Reading a nanobody interface, one variant at a time

The target is a bacterial plasmid stabilization protein, and the binder is a nanobody of 126 residues. Everything here is computed, not measured: complex structures are predicted, and binding effects are judged from those models and how favorable their interfaces look. Whether any of these designs really binds is unknown.

Target sequence: MNIVLHKDFIKAYKKLRSAQREKFKERRNLFLENPFHPILHNHSLQGRFYGYRSINVAGDLRVIYKMISEDTCLFVTIDTHSNLYQ
Starting binder sequence: QVQLQESGGGLVAAGGSLRLSCAASGNIDDFAIMGWYRQAPGKERELVASILISGDTDYADSVKGRFTISRDNAKNTVYLAMASLKPEDTAVYYCAAADYAIITSSGHRAMPPDYWGQGTQVTVSS

This is the structural model for those sequences.
Amino acid sequence: MNIVLHKDFIKAYKKLRSAQREKFKERRNLFLENPFHPILHNHSLQGRFYGYRSINVAGDLRVIYKMISEDTCLFVTIDTHSNLYQ
Amino acid sequence: QVQLQESGGGLVAAGGSLRLSCAASGNIDDFAIMGWYRQAPGKERELVASILISGDTDYADSVKGRFTISRDNAKNTVYLAMASLKPEDTAVYYCAAADYAIITSSGHRAMPPDYWGQGTQVTVSS
């Protein structure tokens, strides 16, 4: 699995606290090795996020992504579940 | 308009050290990745070191253990600390940045850098 970081992801990422950034790096590395590792809770999204997927980073924090080829995904944002579904 | 300006190059004896600096006109945490490239006479420009917005670093095999990339968001600057310099490190060194990065299990790099500095000469004498 290859990850492309979207410019919108970068904007969201720079708002994170240091501890959240460290946890993201840990879960990103796990995602690269096994995107469907149980702790990631990787699942397709519905509604306004139809066509995207979510992985868990820490607590309420999620990465939203989509596949752009068979082995490459685009990380489009990172935010809390509550902010994403307001 | 993003502008990158390198400094710190010069002439140094083999075994010596230099630290390159790259000052940016924009916010360096707006880029997915920044890095240093080098081009020796008659050779292709090559990636030397890179640093993701997350802080992850990657290095060319030829410089691992001798070079260290770092960044200081407060000074809006990326550094390349070069130690144990060899004559084959002689090149023009370029700072570069990109809005996108590719991350793989083996490393990371820019999809062709979007922004380049003008370069700084490093010359290592034998």

Residues are numbered straight along each chain, with no special antibody numbering.

In the starting model, all three binding loops (CDRs) touch the target. The surface they meet has two characters: a strand, N2 to H6, and helices that present the positive charges K7, K11, K14, K25 and R28 alongside the greasy I10 and the aromatic Y13. In CDR1, binder D29 and D30 form salt bridges with target K14, and A32 sits against I10. In CDR2, I53 rests on I10 and Y13, S54 lies against K25 and hydrogen-bonds to R28, and D56 forms a salt bridge with R28. In CDR3, D99 pairs with K7, Y100 lies against H6, and A101 and I103 hydrogen-bond backbone to backbone with L5 and I3. The I103 side chain also covers L5 and R28.

Each variant below changes the running best, which at first is the starting design. Try to guess each answer before reading on.

1. Does changing F to Y at position 31, D to G at position 56 and Y to F at position 100 improve complementarity at the interface with the target? No, binding is predicted to be far worse, and the running best stays. Before the change, F31 (CDR1) lightly touches target I10, D56 (CDR2) pairs with R28, and Y100 (CDR3) lies against H6. The model finds no reliable placement for the variant, so its new contacts can't be read. Glycine has no charge to offer R28, which may contribute, but the three substitutions aren't separated.

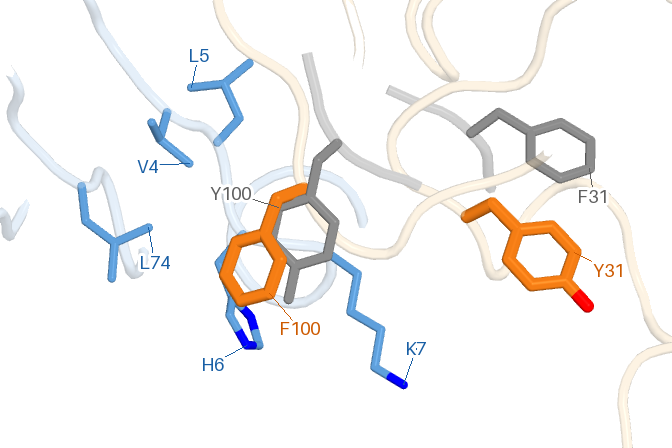
Close-up of Y100F and F31Y, with the old side chains gray, the new ones orange, and target residues V4, L5, H6, K7 and L74 blue. Here and below, any dashes link polar atoms that lie close in one sampled model; only those that persist from model to model count as bonds in the text.

2. Is the variant with D to T at position 56, T to L at position 104 and S to Y at position 105 one I'd regret ordering, binding-wise? Probably; binding is predicted to get much worse, and the running best is kept. D56 starts out paired with target R28. T104 and S105, both in CDR3, make only light contact, T104 with N2 and L32 and S105 with L32. The modelled complex is too uncertain to show what replaces these contacts. Threonine is uncharged, so losing the pairing with R28 is one plausible cause, though the two bulkier CDR3 residues could matter as well.

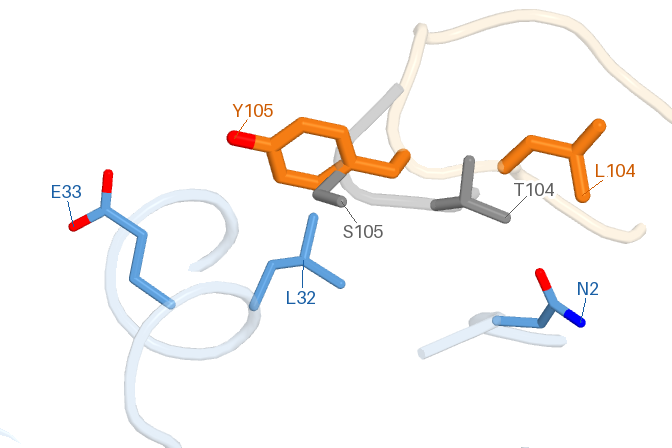
Close-up of S105Y and T104L, with target residues N2, L32 and E33.

3. Is it true, as my colleague thinks, that the variant with I to N at position 102 binds the target more poorly than the running best? Yes, the prediction agrees with your colleague: binding is worse, and the substitution is dropped. I102, in CDR3, lightly touches target N2, I3 and V4. N102 keeps the light contact with N2 and I3 but loses V4, while neighboring Y100 picks V4 up. This is a single substitution, so the effect belongs to it. A polar amide probably suits the greasy side chains of I3 and V4 less well than isoleucine does.

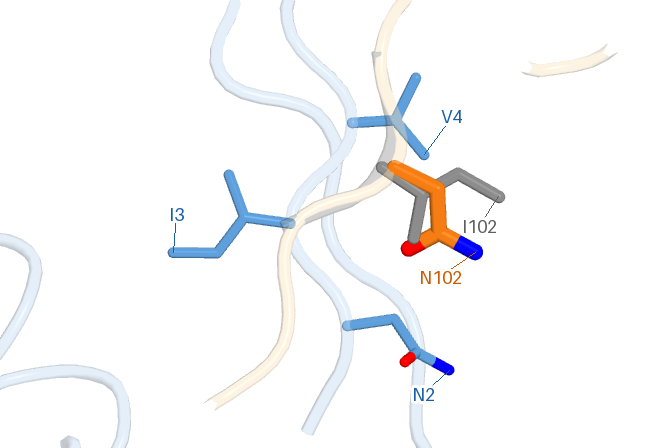
Close-up of I102N, with target residues N2, I3 and V4.

4. Does the variant with S to T at position 54, Y to F at position 100 and I to G at position 103 represent an improvement in binding to the target? No, it is predicted to be a large regression, and the running best stands. S54 begins against target K25 with a hydrogen bond to R28, Y100 lies on H6, and I103 covers L5 and R28 while its backbone bonds to I3. None of this can be traced in the variant, whose pose is unreliable. Glycine has no side chain to cover L5, a likely handicap, but the other two substitutions may share the blame.

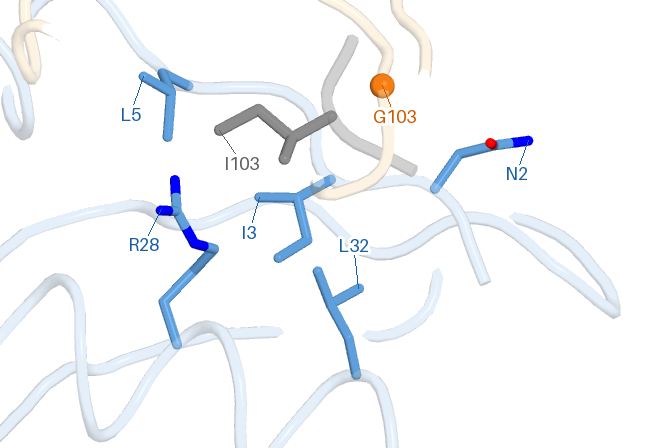
Close-up of I103G, with target residues N2, I3, L5, R28 and L32.

5. Is binding gained or reduced with D to N at position 56, A to S at position 101 and T to S at position 104? Reduced, and by a large margin in the prediction, so nothing is carried forward. D56 pairs with target R28, A101 (CDR3) bonds backbone to backbone with L5, and T104 lightly touches N2 and L32. The model doesn't commit to a placement for the variant. Asparagine is close to aspartate in size but has no charge, so a weaker hold on R28 is a reasonable guess. The trio can't be untangled.

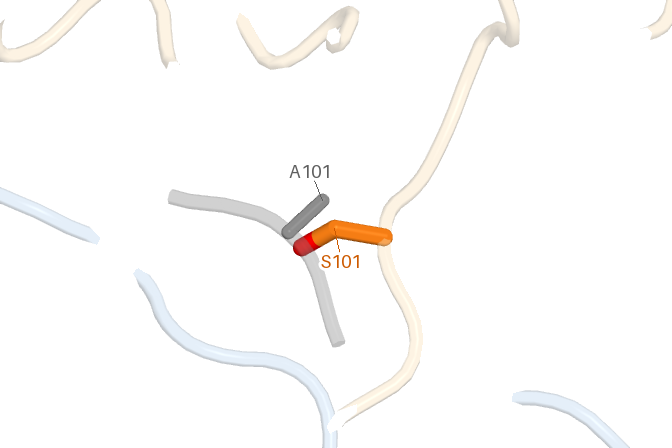
Close-up of A101S, where no target residue is close enough to be drawn.

6. I'm deciding whether to order the variant with I to L at position 53 and T to V at position 104. Does it bind the target better or worse than the running best? Worse; binding is predicted to drop, and the running best is unchanged. L53, in CDR2, still rests on target I10 but loses Y13. V104 keeps light contact with N2 and L32 and adds M1, and Y100 gains V4. Meanwhile S54 gives up its hydrogen bond to R28. The lost contacts at Y13 and R28 may outweigh the small greasy gains, but the pair doesn't show which substitution is responsible.

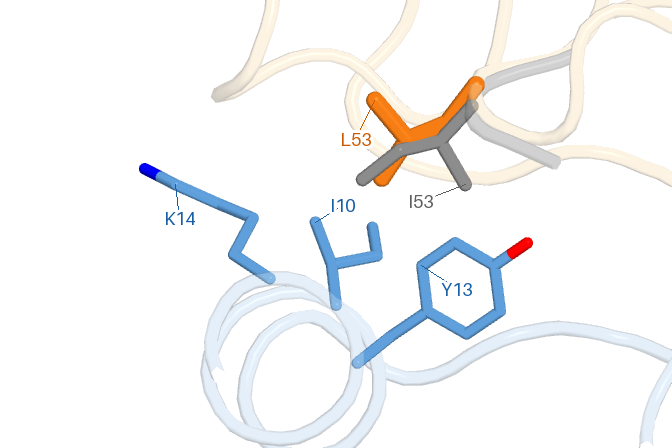
Close-up of I53L, with target residues I10, Y13 and K14.

7. Does I to R at position 103 improve complementarity at the interface with the target? No, binding is predicted to be far worse, and the running best remains. In CDR3, I103 lies against target L5 and R28 and hydrogen-bonds through its backbone to the backbone of I3. With R103 the model gives no trustworthy pose, so the new contacts are unknown. Here the substitution stands alone, so the loss is its own. Arginine brings a positive charge to a spot beside positive R28, and the two would be expected to repel.

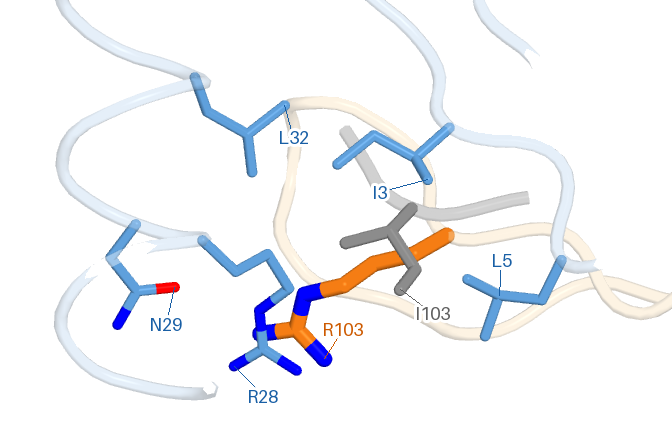
Close-up of I103R, with target residues I3, L5, R28, N29 and L32.

8. Would I regret ordering the variant with D to S at position 30 and S to D at position 54? Not really; binding is predicted to be about the same, and the running best is retained. S30, in CDR1, still lies against target K14 but no longer forms a salt bridge with it. D54, in CDR2, gains a salt bridge with R28, touches Y13 and K25, and hydrogen-bonds to K25 through its own backbone. One negative charge leaves and another arrives, so the two effects may roughly cancel.

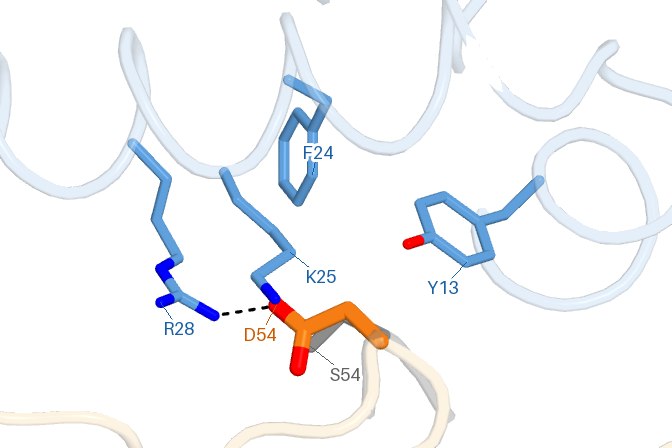
Close-up of S54D, with target residues Y13, F24, K25 and R28.

9. My colleague thinks that the variant with I to L at position 53 and S to P at position 105 binds the target more poorly than the running best. Is that so? No, it is predicted to bind far more strongly, and it becomes the new running best. L53 now rests on target I10 and K11, and P105 lies against M1, where S105 had only brushed L32. A32 reaches K7, S54 moves from K25 to Y13, and D56 hydrogen-bonds to Y13. In exchange, D30 loses its salt bridge with K14 and S54 its hydrogen bond to R28. Proline's greasy contact with M1 may help, but the contacts don't fully explain so large a gain, nor do they divide it between the two substitutions.

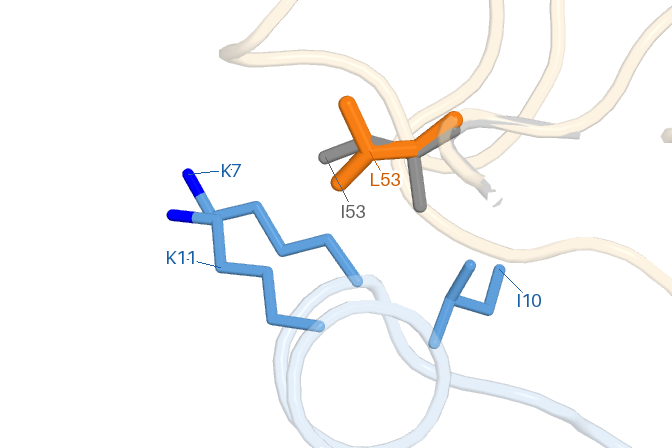
Close-up of I53L, with the old binder laid onto the new pose and target residues K7, I10 and K11.

10. Does the variant with F to I at position 31, I to V at position 102 and P to M at position 105 represent an improvement in binding to the target? No, a large regression is predicted, and the running best of variant 9 holds. There, F31 lightly touches target K7, I102 lies against N2, and P105 against M1. The variant has no dependable modelled pose. All three new residues are still greasy, so polarity offers no ready explanation, and the contacts don't say which change does the harm.

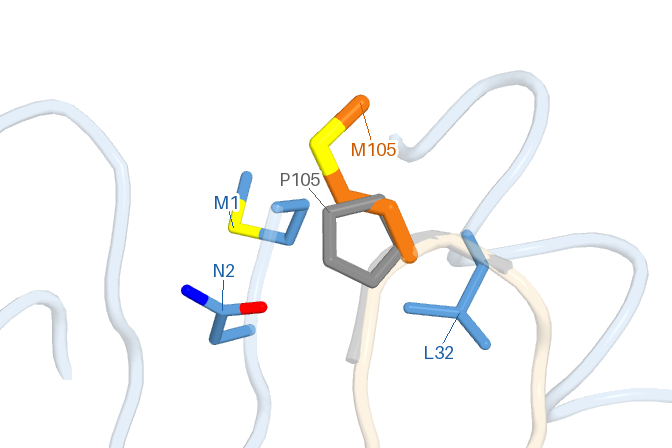
Close-up of P105M, with target residues M1, N2 and L32.

11. Is binding gained or reduced with L to S at position 53, S to A at position 54 and T to R at position 104? Gained, according to the prediction, and all three substitutions are carried forward. S53 touches target I10 and K14 only lightly, where L53 had rested on I10 and K11. A54 keeps Y13 and adds K14, while R104 has the same light contacts as T104. Elsewhere, D29 regains a salt bridge with K14, and D99 bonds backbone to backbone with K7. The restored pairing of opposite charges at K14 probably helps, though no single substitution can claim the gain.

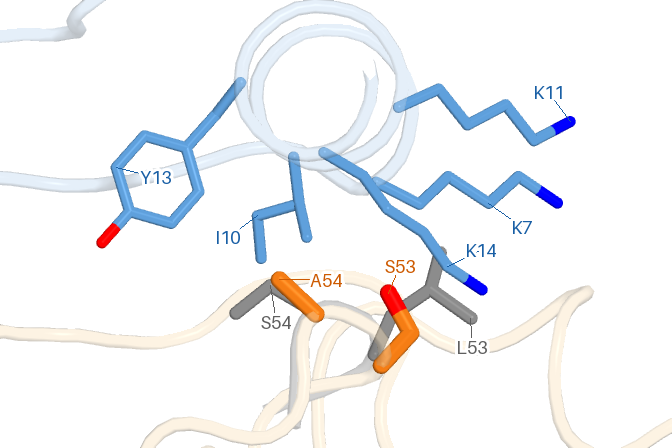
Close-up of S54A and L53S, with target residues K7, I10, K11, Y13 and K14.

12. I'm weighing up the variant with L to I at position 52 and D to L at position 56. Does it bind the target better or worse than the running best? Much worse, by prediction, and the running best stays. D56 now hydrogen-bonds to target Y13, lies against it, and forms a salt bridge with K25. L56 keeps only the contact with Y13's side. I52 sits more firmly on I10 than L52 did, but A54 loses Y13 and D99 loses its salt bridge with K7. Leucine can't pair with a lysine's charge, a likely part of the loss.

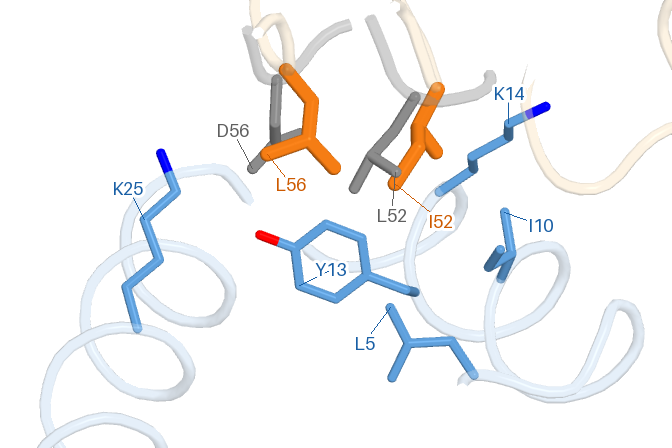
Close-up of D56L and L52I, with target residues L5, I10, Y13, K14 and K25.

13. Does the combination of D to T at position 29, F to M at position 31 and L to A at position 52 improve complementarity at the interface with the target? No, binding is predicted to be far worse, and none of it is kept. D29 is paired with target K14, while F31 and L52 lightly touch K7 and I10. The model can't place the variant with any assurance. Threonine removes the negative charge facing K14, which could well hurt, but the trimmed greasy residues may contribute too.

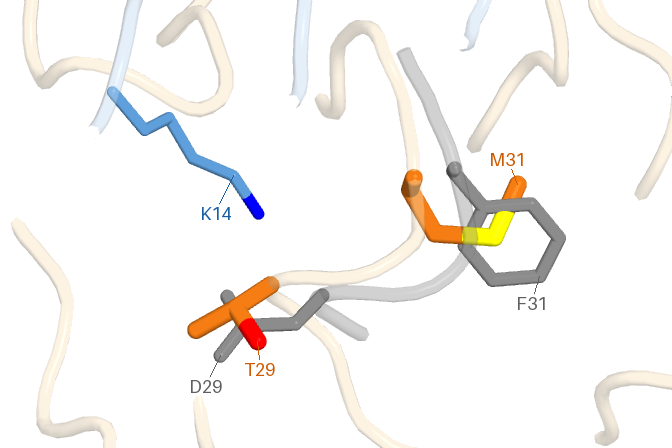
Close-up of D29T and F31M, with target residue K14.

14. Is R to Y at position 109 a substitution I'd regret ordering, binding-wise? No, it is predicted to improve binding, and it joins the running best. R109, in CDR3, has no steady contact with the target; Y109 lightly touches target R28. D30 gains a hydrogen bond from its backbone to K7, while D99 keeps its salt bridge with K7 but loses some side-by-side contact there. Only one residue changes, so the gain is its own. Removing a positive charge near a positively charged surface may be the reason.

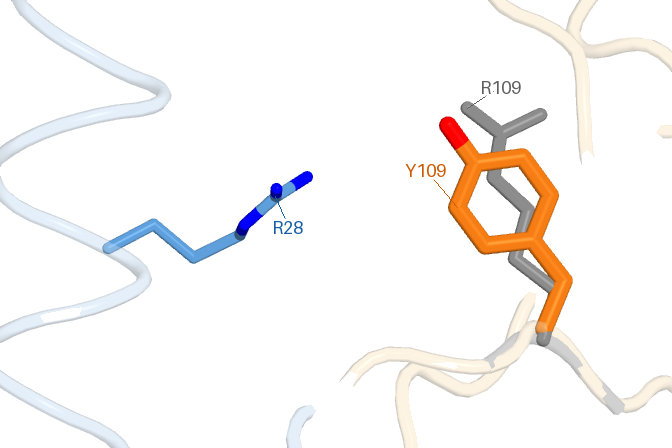
Close-up of R109Y, with target residue R28.

15. As my colleague sees it, the variant with D to T at positions 30 and 56 and G to L at position 107 binds the target more poorly than the running best. Do you agree? Yes, the prediction sides with your colleague, and the drop is large, so the running best stays. T56 has no steady contact, where D56 had held both Y13 and K25 of the target. T30 only grazes K7, and S53 loses a backbone hydrogen bond to K14. L107 does gain contact with N29. Two negative charges disappear from a binder facing many lysines, a probable weakness, though the three changes come together.

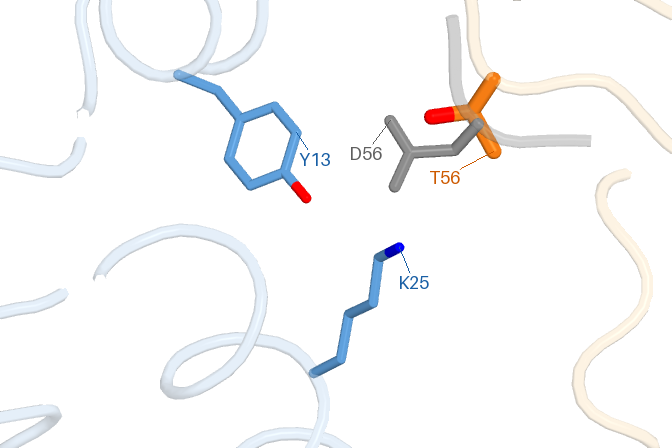
Close-up of D56T, with target residues Y13 and K25.

16. Does the variant with D to E at position 30 and R to L at position 104 represent an improvement in binding to the target? No; binding is predicted to be neither better nor worse, and the running best isn't replaced. E30 keeps the backbone hydrogen bond to target K7 and adds a salt bridge with K11. L104 has the same light contacts as R104, with M1, N2 and L32, and I103 gains contact with I3. The contacts look slightly richer, yet they don't explain why the prediction fails to move.

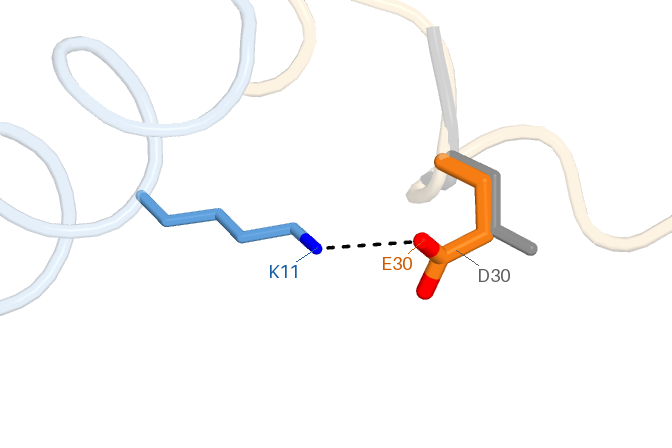
Close-up of D30E, with target residue K11.

17. Is binding gained or reduced with R to N at position 104? Neither; it is predicted to be about the same, and the running best is kept. N104 lightly touches target M1, N2 and L32, just as R104 does. With only this residue changed, the side chain here appears to matter little, probably because its contact is so slight.

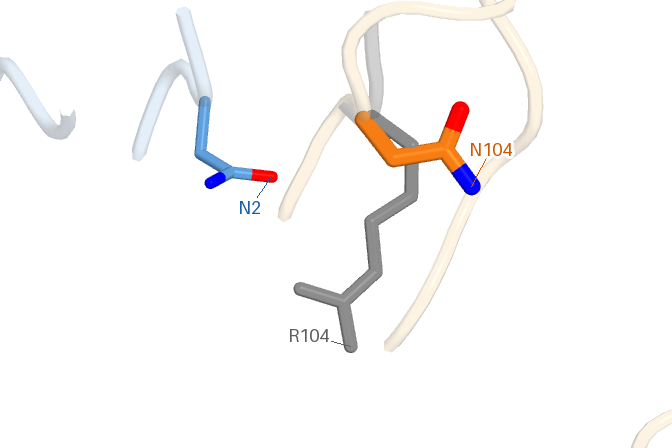
Close-up of R104N, with target residue N2.

The overall best is therefore variant 14, which is predicted to bind far better than the starting design. It carries S53, A54, R104, P105 and Y109.

Final binder sequence: QVQLQESGGGLVAAGGSLRLSCAASGNIDDFAIMGWYRQAPGKERELVASILSAGDTDYADSVKGRFTISRDNAKNTVYLAMASLKPEDTAVYYCAAADYAIIRPSGHYAMPPDYWGQGTQVTVSS

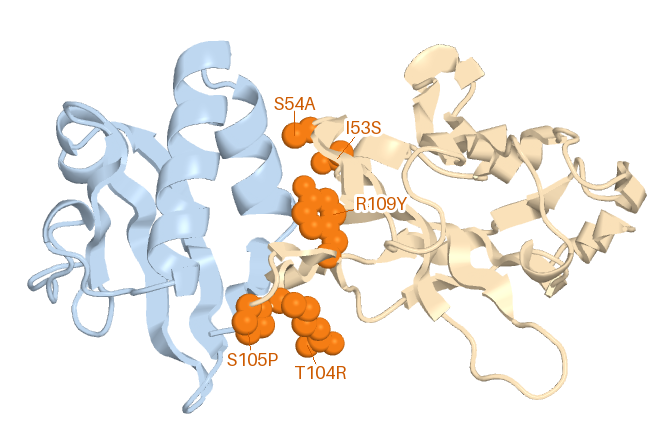
The whole final complex, with the target pale blue, the binder pale orange, and the side chains that differ from the start shown as orange spheres.

What does this target want from a binder? Above all, the predictions favor negative charge facing its lysines. D56 is the clearest case: G, T, N and L all appear in variants that fare far worse, though always alongside other changes. D29, paired with K14, and D99, paired with K7, are worth keeping, on thinner evidence. Position 30 is more flexible, since S and E each appear in a variant that holds level.

Along the target's strand, the predictions favor a greasy side chain at position 103, where R alone is very damaging, and isoleucine at 102, where N alone is harmful. A101 adds a backbone bond to L5, and Y100 lies on V4 and H6; changes at either appear only in losing combinations. Proline at 105, resting on M1, arrives with a large gain, but never on its own.

Small residues at 53 and 54 suit the best model, beside Y13 and K14, though their separate effects are untested. Position 104 tolerates R, N and probably L, so it is a poor place to look for gains. At 109, tyrosine is favored over arginine. What to avoid is uncharged replacements at 56, added positive charge at 103, and several simultaneous changes to residues that already hold the target.